Interviewer: How does the starting design, a 75-residue minibinder, sit on its target, the autoproteolytic subunit of translesion error-prone DNA polymerase V from Prevotellaceae?

The target is: MGNIKIKRGVFDTKLELEHAGIKAGFPSPADDYIHDTLDFNRDYIRHPEASFYGDVEGDSMKDAGIFDGDRVIIDKAVEPHHGSIVVAFWNGEFTIKYLDLTHKAEGYIELRPANPDFPVFKVEAGDNFEVWGVVIHLIRTFENV

The binder starts as: SEARQKYISTMAKILRIALLNADSFEDKRELVREFAQRLGKKGFTAEEIEKELLYYNPESIKEVQKYDSIEELMQ

Predicted structure:
């Protein structure tokens, strides 16, 4: 079973959210700040045509704070770097891992879990491999509404 | 030949990620040398290596080639 299911989203429409300050105590002039708006897609999605949702399965990234049932935003246009959380295609399956470039001068890279109970994957010549995209956001739902 | 093509293509893809994360031109040059030498040891010709590396890394390979050909790097 792969550890991420990828879905294409529609990110090219405007999705405005009102900014609301949350303050304890007495009302303040901050009530006038309700005029600010957040456009969710504009503010969080850098490349709408290259962006996808991923539904996380399993616990391989739990020590990075990514749990089973979480959703991630994946951007295929972002260049990966050492320490990026990536979605990679590796030998027939999509997986979510840290990209480890420590051994790049030795001709291989590693796909590293954030969970000691899961294996590190060594990507060598001859493997069917691609960094599919970089994980840029985590979405966790606390209430099913 | 399919396995042979997969071998060099995967190496070129790994090199692309490595080159994106290189700190200097000299680091890029050394990475290209290391990968070219590894491919040479596996029996790939300089022409085959140049073609595949250029396909995946055109800007970086062209930049390195201003100073060294792939054949020279394989020495």
């Amino acid at each position: 079973m792969g550890n991420i299911k990828i879905k294409r989203g529609v990110f090219d429409t405007k999705l405005e959210l009102e900014h609301a300050g949350i303050k304890a105590g007495f009302p303040s002039p901050a009530d006038d700040y309700i005029h600010d708006t957040l456009d969710f897609n504009r503010d969080y999605i850098r490349h709408p045509e290259a962006s996808f949702y991923g539904d996380v399965e399993g616990d391989s990234m739990k020590d990075a704070g990514i749990f089973d049932g979480d959703r991630v935003i994946i951007d295929k246009a972002v260049e990966p770097h050492h320490g990026s959380i990536v979605v990679a295609f590796w030998n027939g399956e999509f997986t979510i891992k840290y990209l480890d470039l420590t051994h790049k001068a030795e001709g291989y890279i590693e796909l590293r879990p954030a969970n000691p109970d899961f294996p590190v994957f060594k990507v060598e010549a001859g493997d069917n491999f691609e960094v599919w995209g970089v994980v840029i956001h985590l979405i966790r739902t606390f209430e099913n509404v | 030949s399919e396995a042979r093509q997969k071998y060099i293509s995967t190496m070129a893809k790994i090199l692309r990620i490595a080159l994106l994360n290189a700190d200097s031109f000299e680091d890029k040059r050394e990475l290209v040398r290391e990968f070219a030498q590894r491919l040479g040891k596996k029996g790939f010709t300089a022409e085959e290596i140049e073609k595949e590396l250029l396909y995946y890394n055109p800007e970086s390979i062209k930049e390195v080639q201003k100073y060294d050909s792939i054949e020279e790097l394989m020495q």

Designer: Helix 1 runs from K6, beside target G126, to N21, beside target P80 and H82. Helix 2 lays L31, F35 and R38 against the target's K104 to G107. All structures and outcomes here are predictions, with no measurements behind them.

Interviewer: Each round builds on the best design so far, the parent. Binder N21 hydrogen-bonds to the target backbone at P80 and H82, and contacts H81, L101 and K104. How would N21->F fare?

Designer: Likely far worse than the parent, with no reliable bound arrangement. A phenyl ring cannot replace the amide's hydrogen bonds and may be too bulky here.

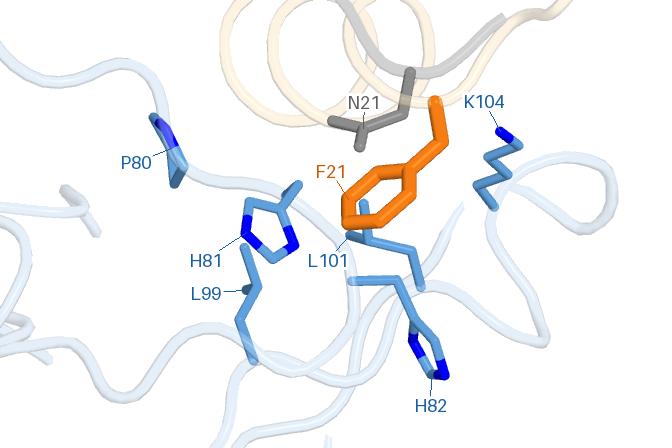
N21->F is laid onto the parent's pose, with the old side chain gray, the new one orange, and target residues including P80, H82 and L101 blue. Dashes in these pictures mark polar contacts in a single prediction; the discussion ignores those that don't recur across predictions.

Interviewer: Binder K6 rests on target G126, while binder D27 has no steady contact. Does K6->R/D27->E damage binding?

Designer: It doesn't; predicted binding improves, and this becomes the parent. R6 spreads across target G126, D127 and N128, E27 forms a salt bridge with target K104, and binder K13 gains a hydrogen bond to the target's F129 backbone. Longer reach plausibly helps at both positions, but neither substitution can be credited alone.

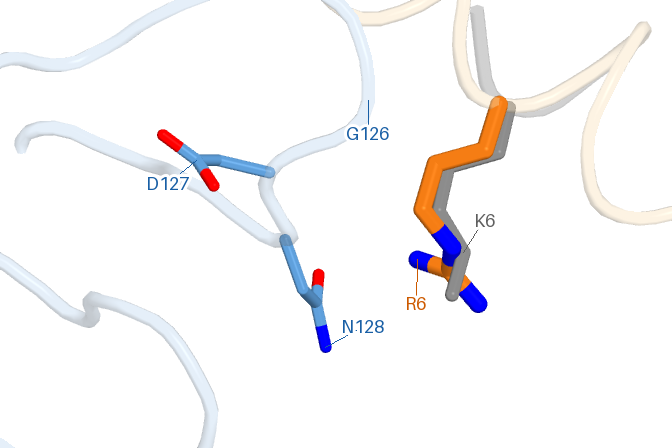
K6->R is shown with target G126, D127 and N128.

Interviewer: Binder E34 only grazes target A105. Does E34->F disrupt association?

Designer: Yes, modelled association is weaker, so E34 stays. The ring lies against target E106 and G107, but binder R38 loses its packing on E106 and its hydrogen bond to the A105 backbone. The ring seems to displace a more useful neighbour.

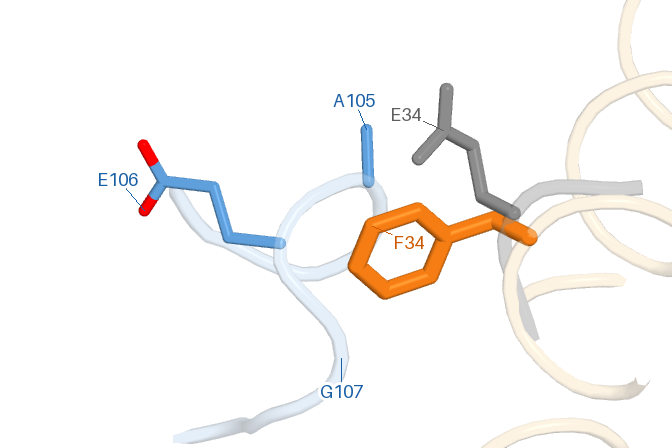
E34->F is shown with target A105, E106 and G107.

Interviewer: Binder T10 touches target A125 and hydrogen-bonds to the D127 backbone. Does T10->V make the binder stickier?

Designer: No, it is predicted to be far less sticky, with no convincing placement. Valine has nearly threonine's shape but lacks the hydroxyl, which suggests that the hydrogen bond matters greatly.

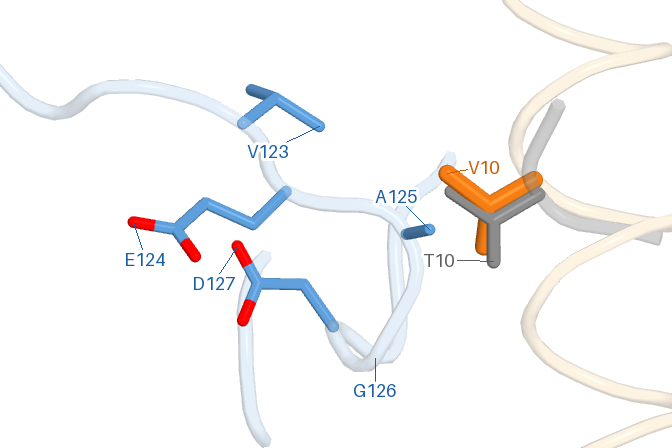
T10->V is shown with target V123 through D127.

Interviewer: T10->N/I17->Q changes that same threonine along with binder I17, which nestles against target L101, F129 and V131. Does it help or hurt?

Designer: It hurts badly in the prediction, leaving the complex uncertain. Glutamine brings a polar amide to a hydrophobic patch, and asparagine may miss threonine's bonding geometry. Either or both could be responsible.

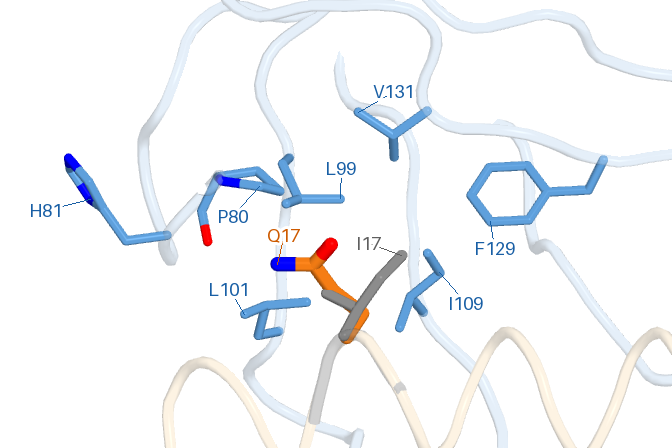
I17->Q is laid onto the parent's pose near target L101, F129 and V131.

Interviewer: How would you characterise T10->Y, again replacing the threonine that meets target A125 and D127?

Designer: Severely impaired binding is expected, and no dependable pose emerges. Tyrosine has a hydroxyl, but its large ring probably holds it too far out to serve as threonine's does.

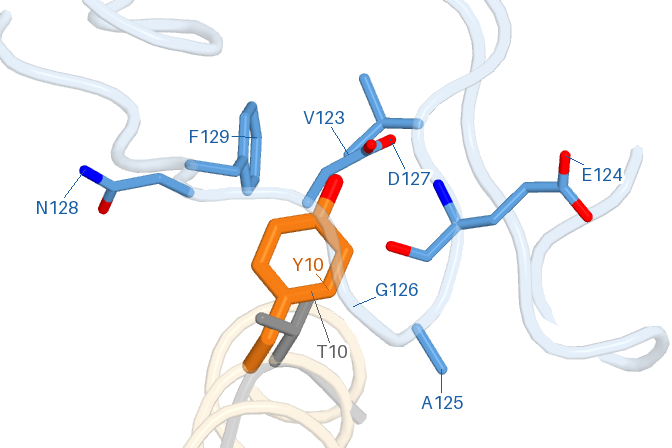
T10->Y is laid onto the parent's pose beside target V123 through F129.

Interviewer: Binder I14 lies against target Y108, V123 and E124, and binder L31 against target K104 and A105. How would I14->L/L31->I fare?

Designer: Likely far worse than the parent, with its position on the target unresolved. Both substitutions preserve size and hydrophobicity while moving a branch point, so shape appears to matter at one site at least.

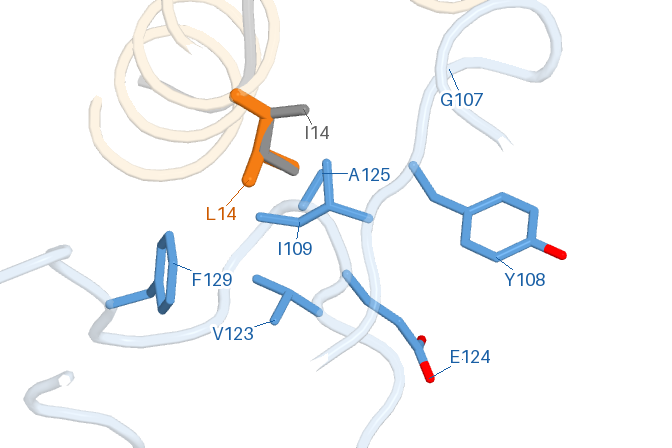
I14->L is shown with target residues including Y108, V123 and E124.

Interviewer: Binder R38 leans on target E106 and hydrogen-bonds to the backbone of A105 and E106. Does R38->Y damage binding?

Designer: It does; computed binding suffers greatly, and no trustworthy complex results. A rigid ring presumably cannot match the way arginine reaches backbone carbonyls with its hydrogen-bond donors.

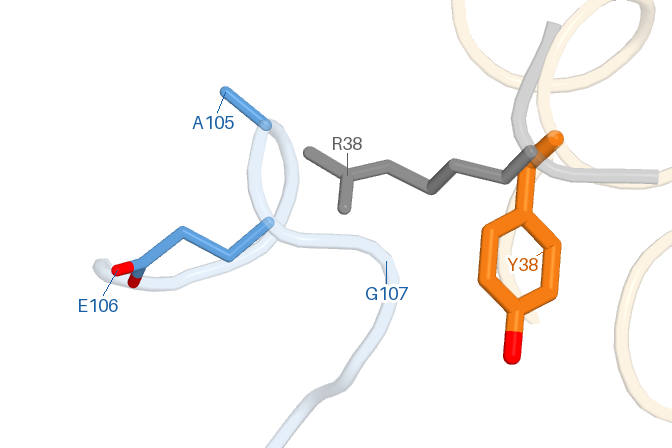
R38->Y is shown with target A105, E106 and G107.

Interviewer: Binder G40, in helix 2, makes no lasting target contact. Does G40->K disrupt association?

Designer: No, predicted association is essentially unaffected, and the parent stays. The lysine finds no target partner either, probably because it lies outside the interface. Binder R6 loses touch with target N128, at little apparent cost.

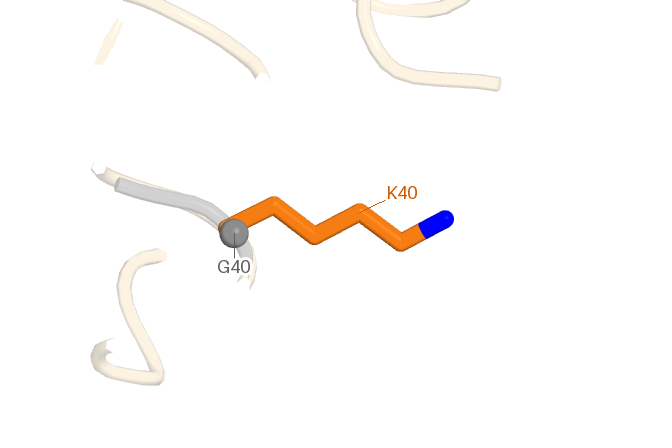
G40->K is shown with no target residue close enough to draw.

Interviewer: Binder R6 covers target G126 to N128, and binder R38 bonds to the target backbone at A105 and E106. Does R6->N/R38->K make it stickier?

Designer: No, it is modelled as less sticky, so both arginines remain. N6 hydrogen-bonds to the G126 backbone but gives up the broader packing, while K38 touches target E106 and G107 without the backbone bonds. Either loss might explain the decline.

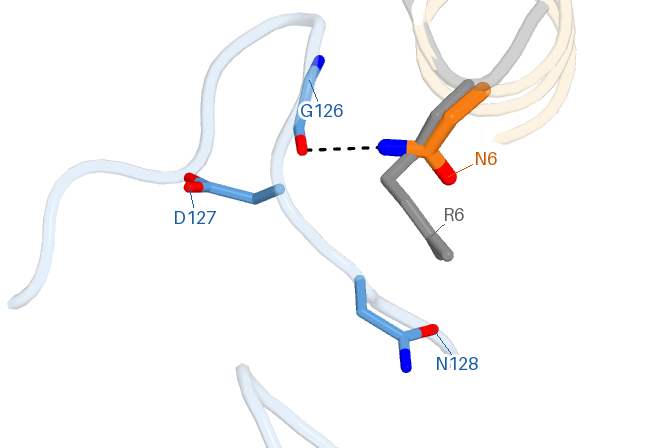
R6->N is shown with target G126, D127 and N128.

Interviewer: Binder M11 presses against target A125. Does M11->A help or hurt?

Designer: It is predicted to help, and it joins the parent. Alanine only brushes A125, so the contacts don't explain the gain. Perhaps methionine crowds the site, or alanine steadies helix 1.

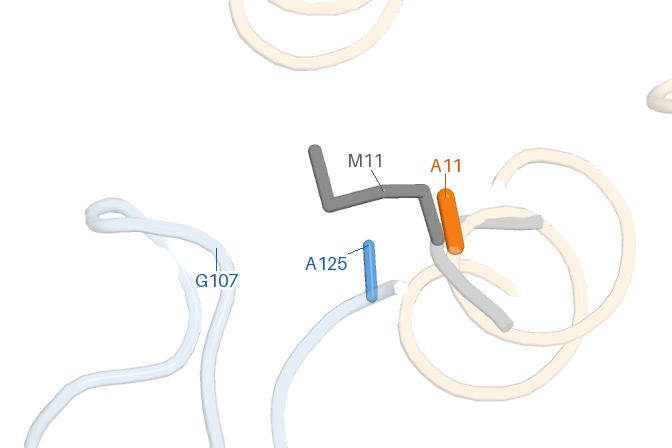
M11->A is shown with target G107 and A125.

Interviewer: Binder E34 skims target A105, binder F35 rests on target G107, and D68, in a binder loop, has no steady contact. How would you characterise E34->G/F35->A/D68->F?

Designer: Improved binding is predicted, and all three carry forward. None of the new residues keeps a steady target contact, so the cause is unclear. Less bulk on helix 2 might ease the fit, but the contributions cannot be separated.

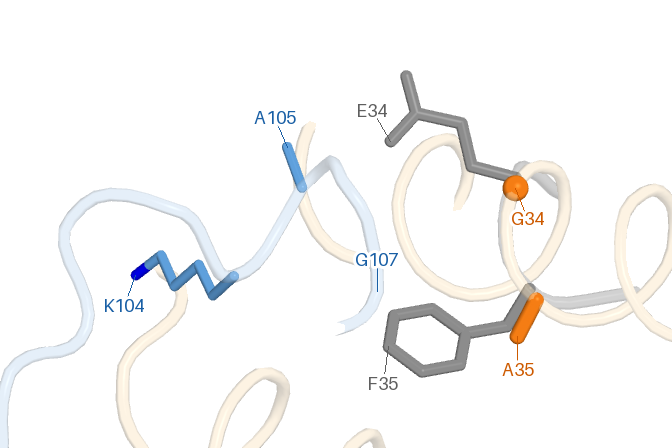
E34->G/F35->A is shown with target K104, A105 and G107.

Interviewer: On binder helix 1, R6 meets target G126 to N128, I17 the hydrophobic patch around F129, and N21 the P80 backbone. How would R6->N/I17->W/N21->L fare?

Designer: Likely far worse than the parent, with no credible docking. Tryptophan may overfill the patch, leucine lacks the amide that bonds to P80, and asparagine has less reach than arginine. Any of these could contribute.

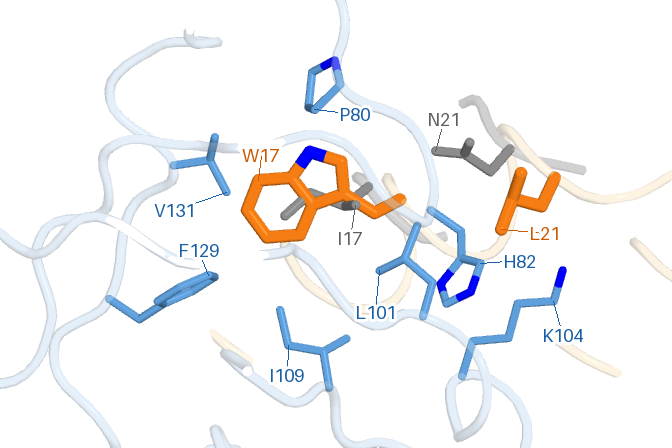
I17->W/N21->L is shown with target residues including P80, L101 and F129.

Interviewer: Binder A11 just reaches target A125, while binder N21 and R38 bond to the target backbone at P80 and A105, respectively. Does A11->M/N21->K/R38->V damage binding?

Designer: It does; predicted binding falls sharply, and the bound geometry is uncertain. This restores the less favored methionine and replaces two hydrogen-bonding side chains, so several penalties may add up.

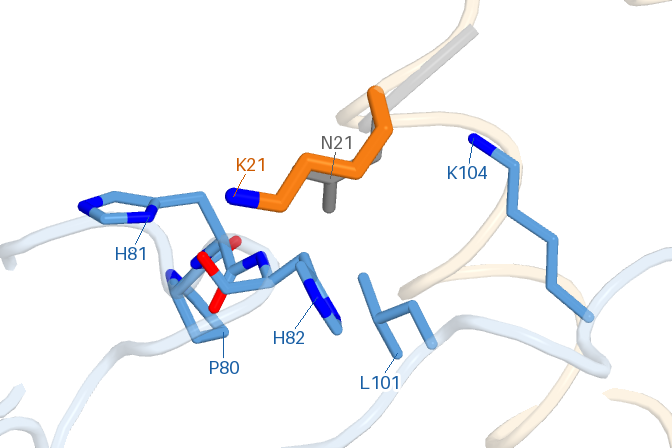
N21->K is laid onto the parent's pose near target P80, H81 and K104.

Interviewer: Binder K62, in helix 4, has no regular target partner. Does K62->E disrupt association?

Designer: No, computed association is about the same, and the parent is kept. Glutamate makes no steady contact either, so the charge reversal is probably too remote to matter.

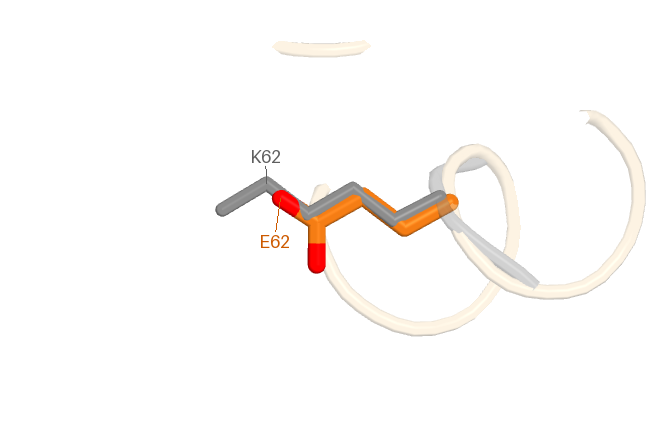
K62->E is shown with no target residue near enough to draw.

Interviewer: Binder A18 sits against target K104. Does A18->D make the binder stickier?

Designer: No, it is expected to be much less sticky, with no well-defined complex. An acid beside lysine looks attractive, but this spot may be too tight and too shielded from water for a larger, charged group. Aspartate also tends to weaken helices.

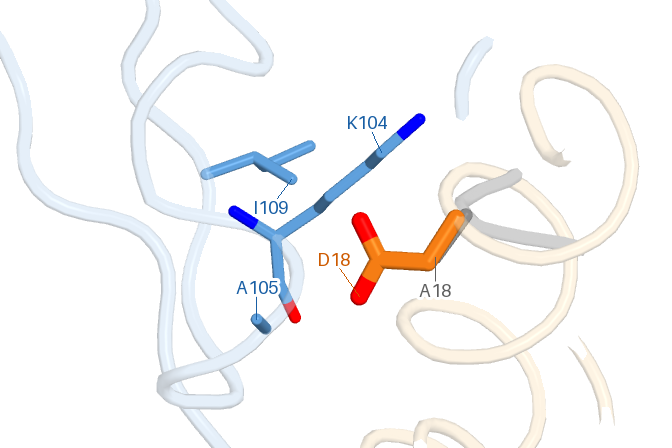
A18->D is laid onto the parent's pose near target K104, A105 and I109.

Interviewer: Which design is best overall?

Designer: The one carrying K6->R/M11->A/D27->E/E34->G/F35->A/D68->F. It is predicted to bind far better than the start, with a confidently modelled interface.

Its sequence is: SEARQRYISTAAKILRIALLNADSFEEKRELVRGAAQRLGKKGFTAEEIEKELLYYNPESIKEVQKYFSIEELMQ

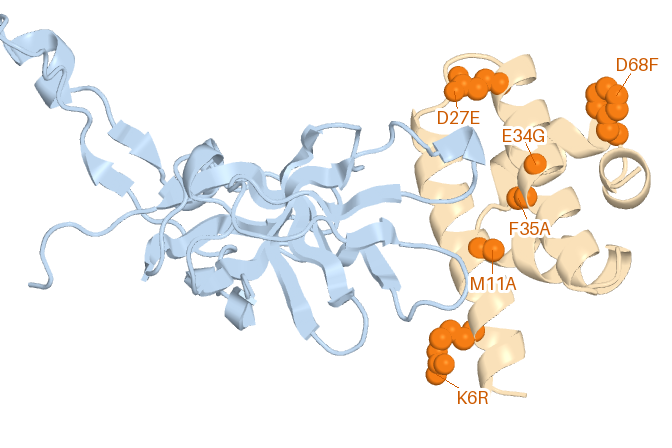
The final complex shows the target pale blue, the binder pale orange, and side chains that differ from the start as orange spheres.

Interviewer: What does this target want from a binder?

Designer: The predictions favor hydrogen bonds to the target's backbone: from threonine at binder position 10 to D127, asparagine at 21 to P80, and arginine at 38 to A105. They also favor closely fitted nonpolar side chains, with I14 on target Y108 and V123, I17 on L101, F129 and V131, and A18 and L31 against K104, although I14, I17 and L31 are only varied alongside other positions.

Around that core, they favor arginine at 6 along the target's G126 to N128 loop together with glutamate at 27 opposite K104, and a small residue at 11. Small residues at 34 and 35 look suitable too, on evidence shared with F68. They argue against an aromatic ring at 10, 21, 34 or 38, aspartate at 18, and assuming that a similar side chain will do, since even valine for threonine at 10 carries a large predicted cost.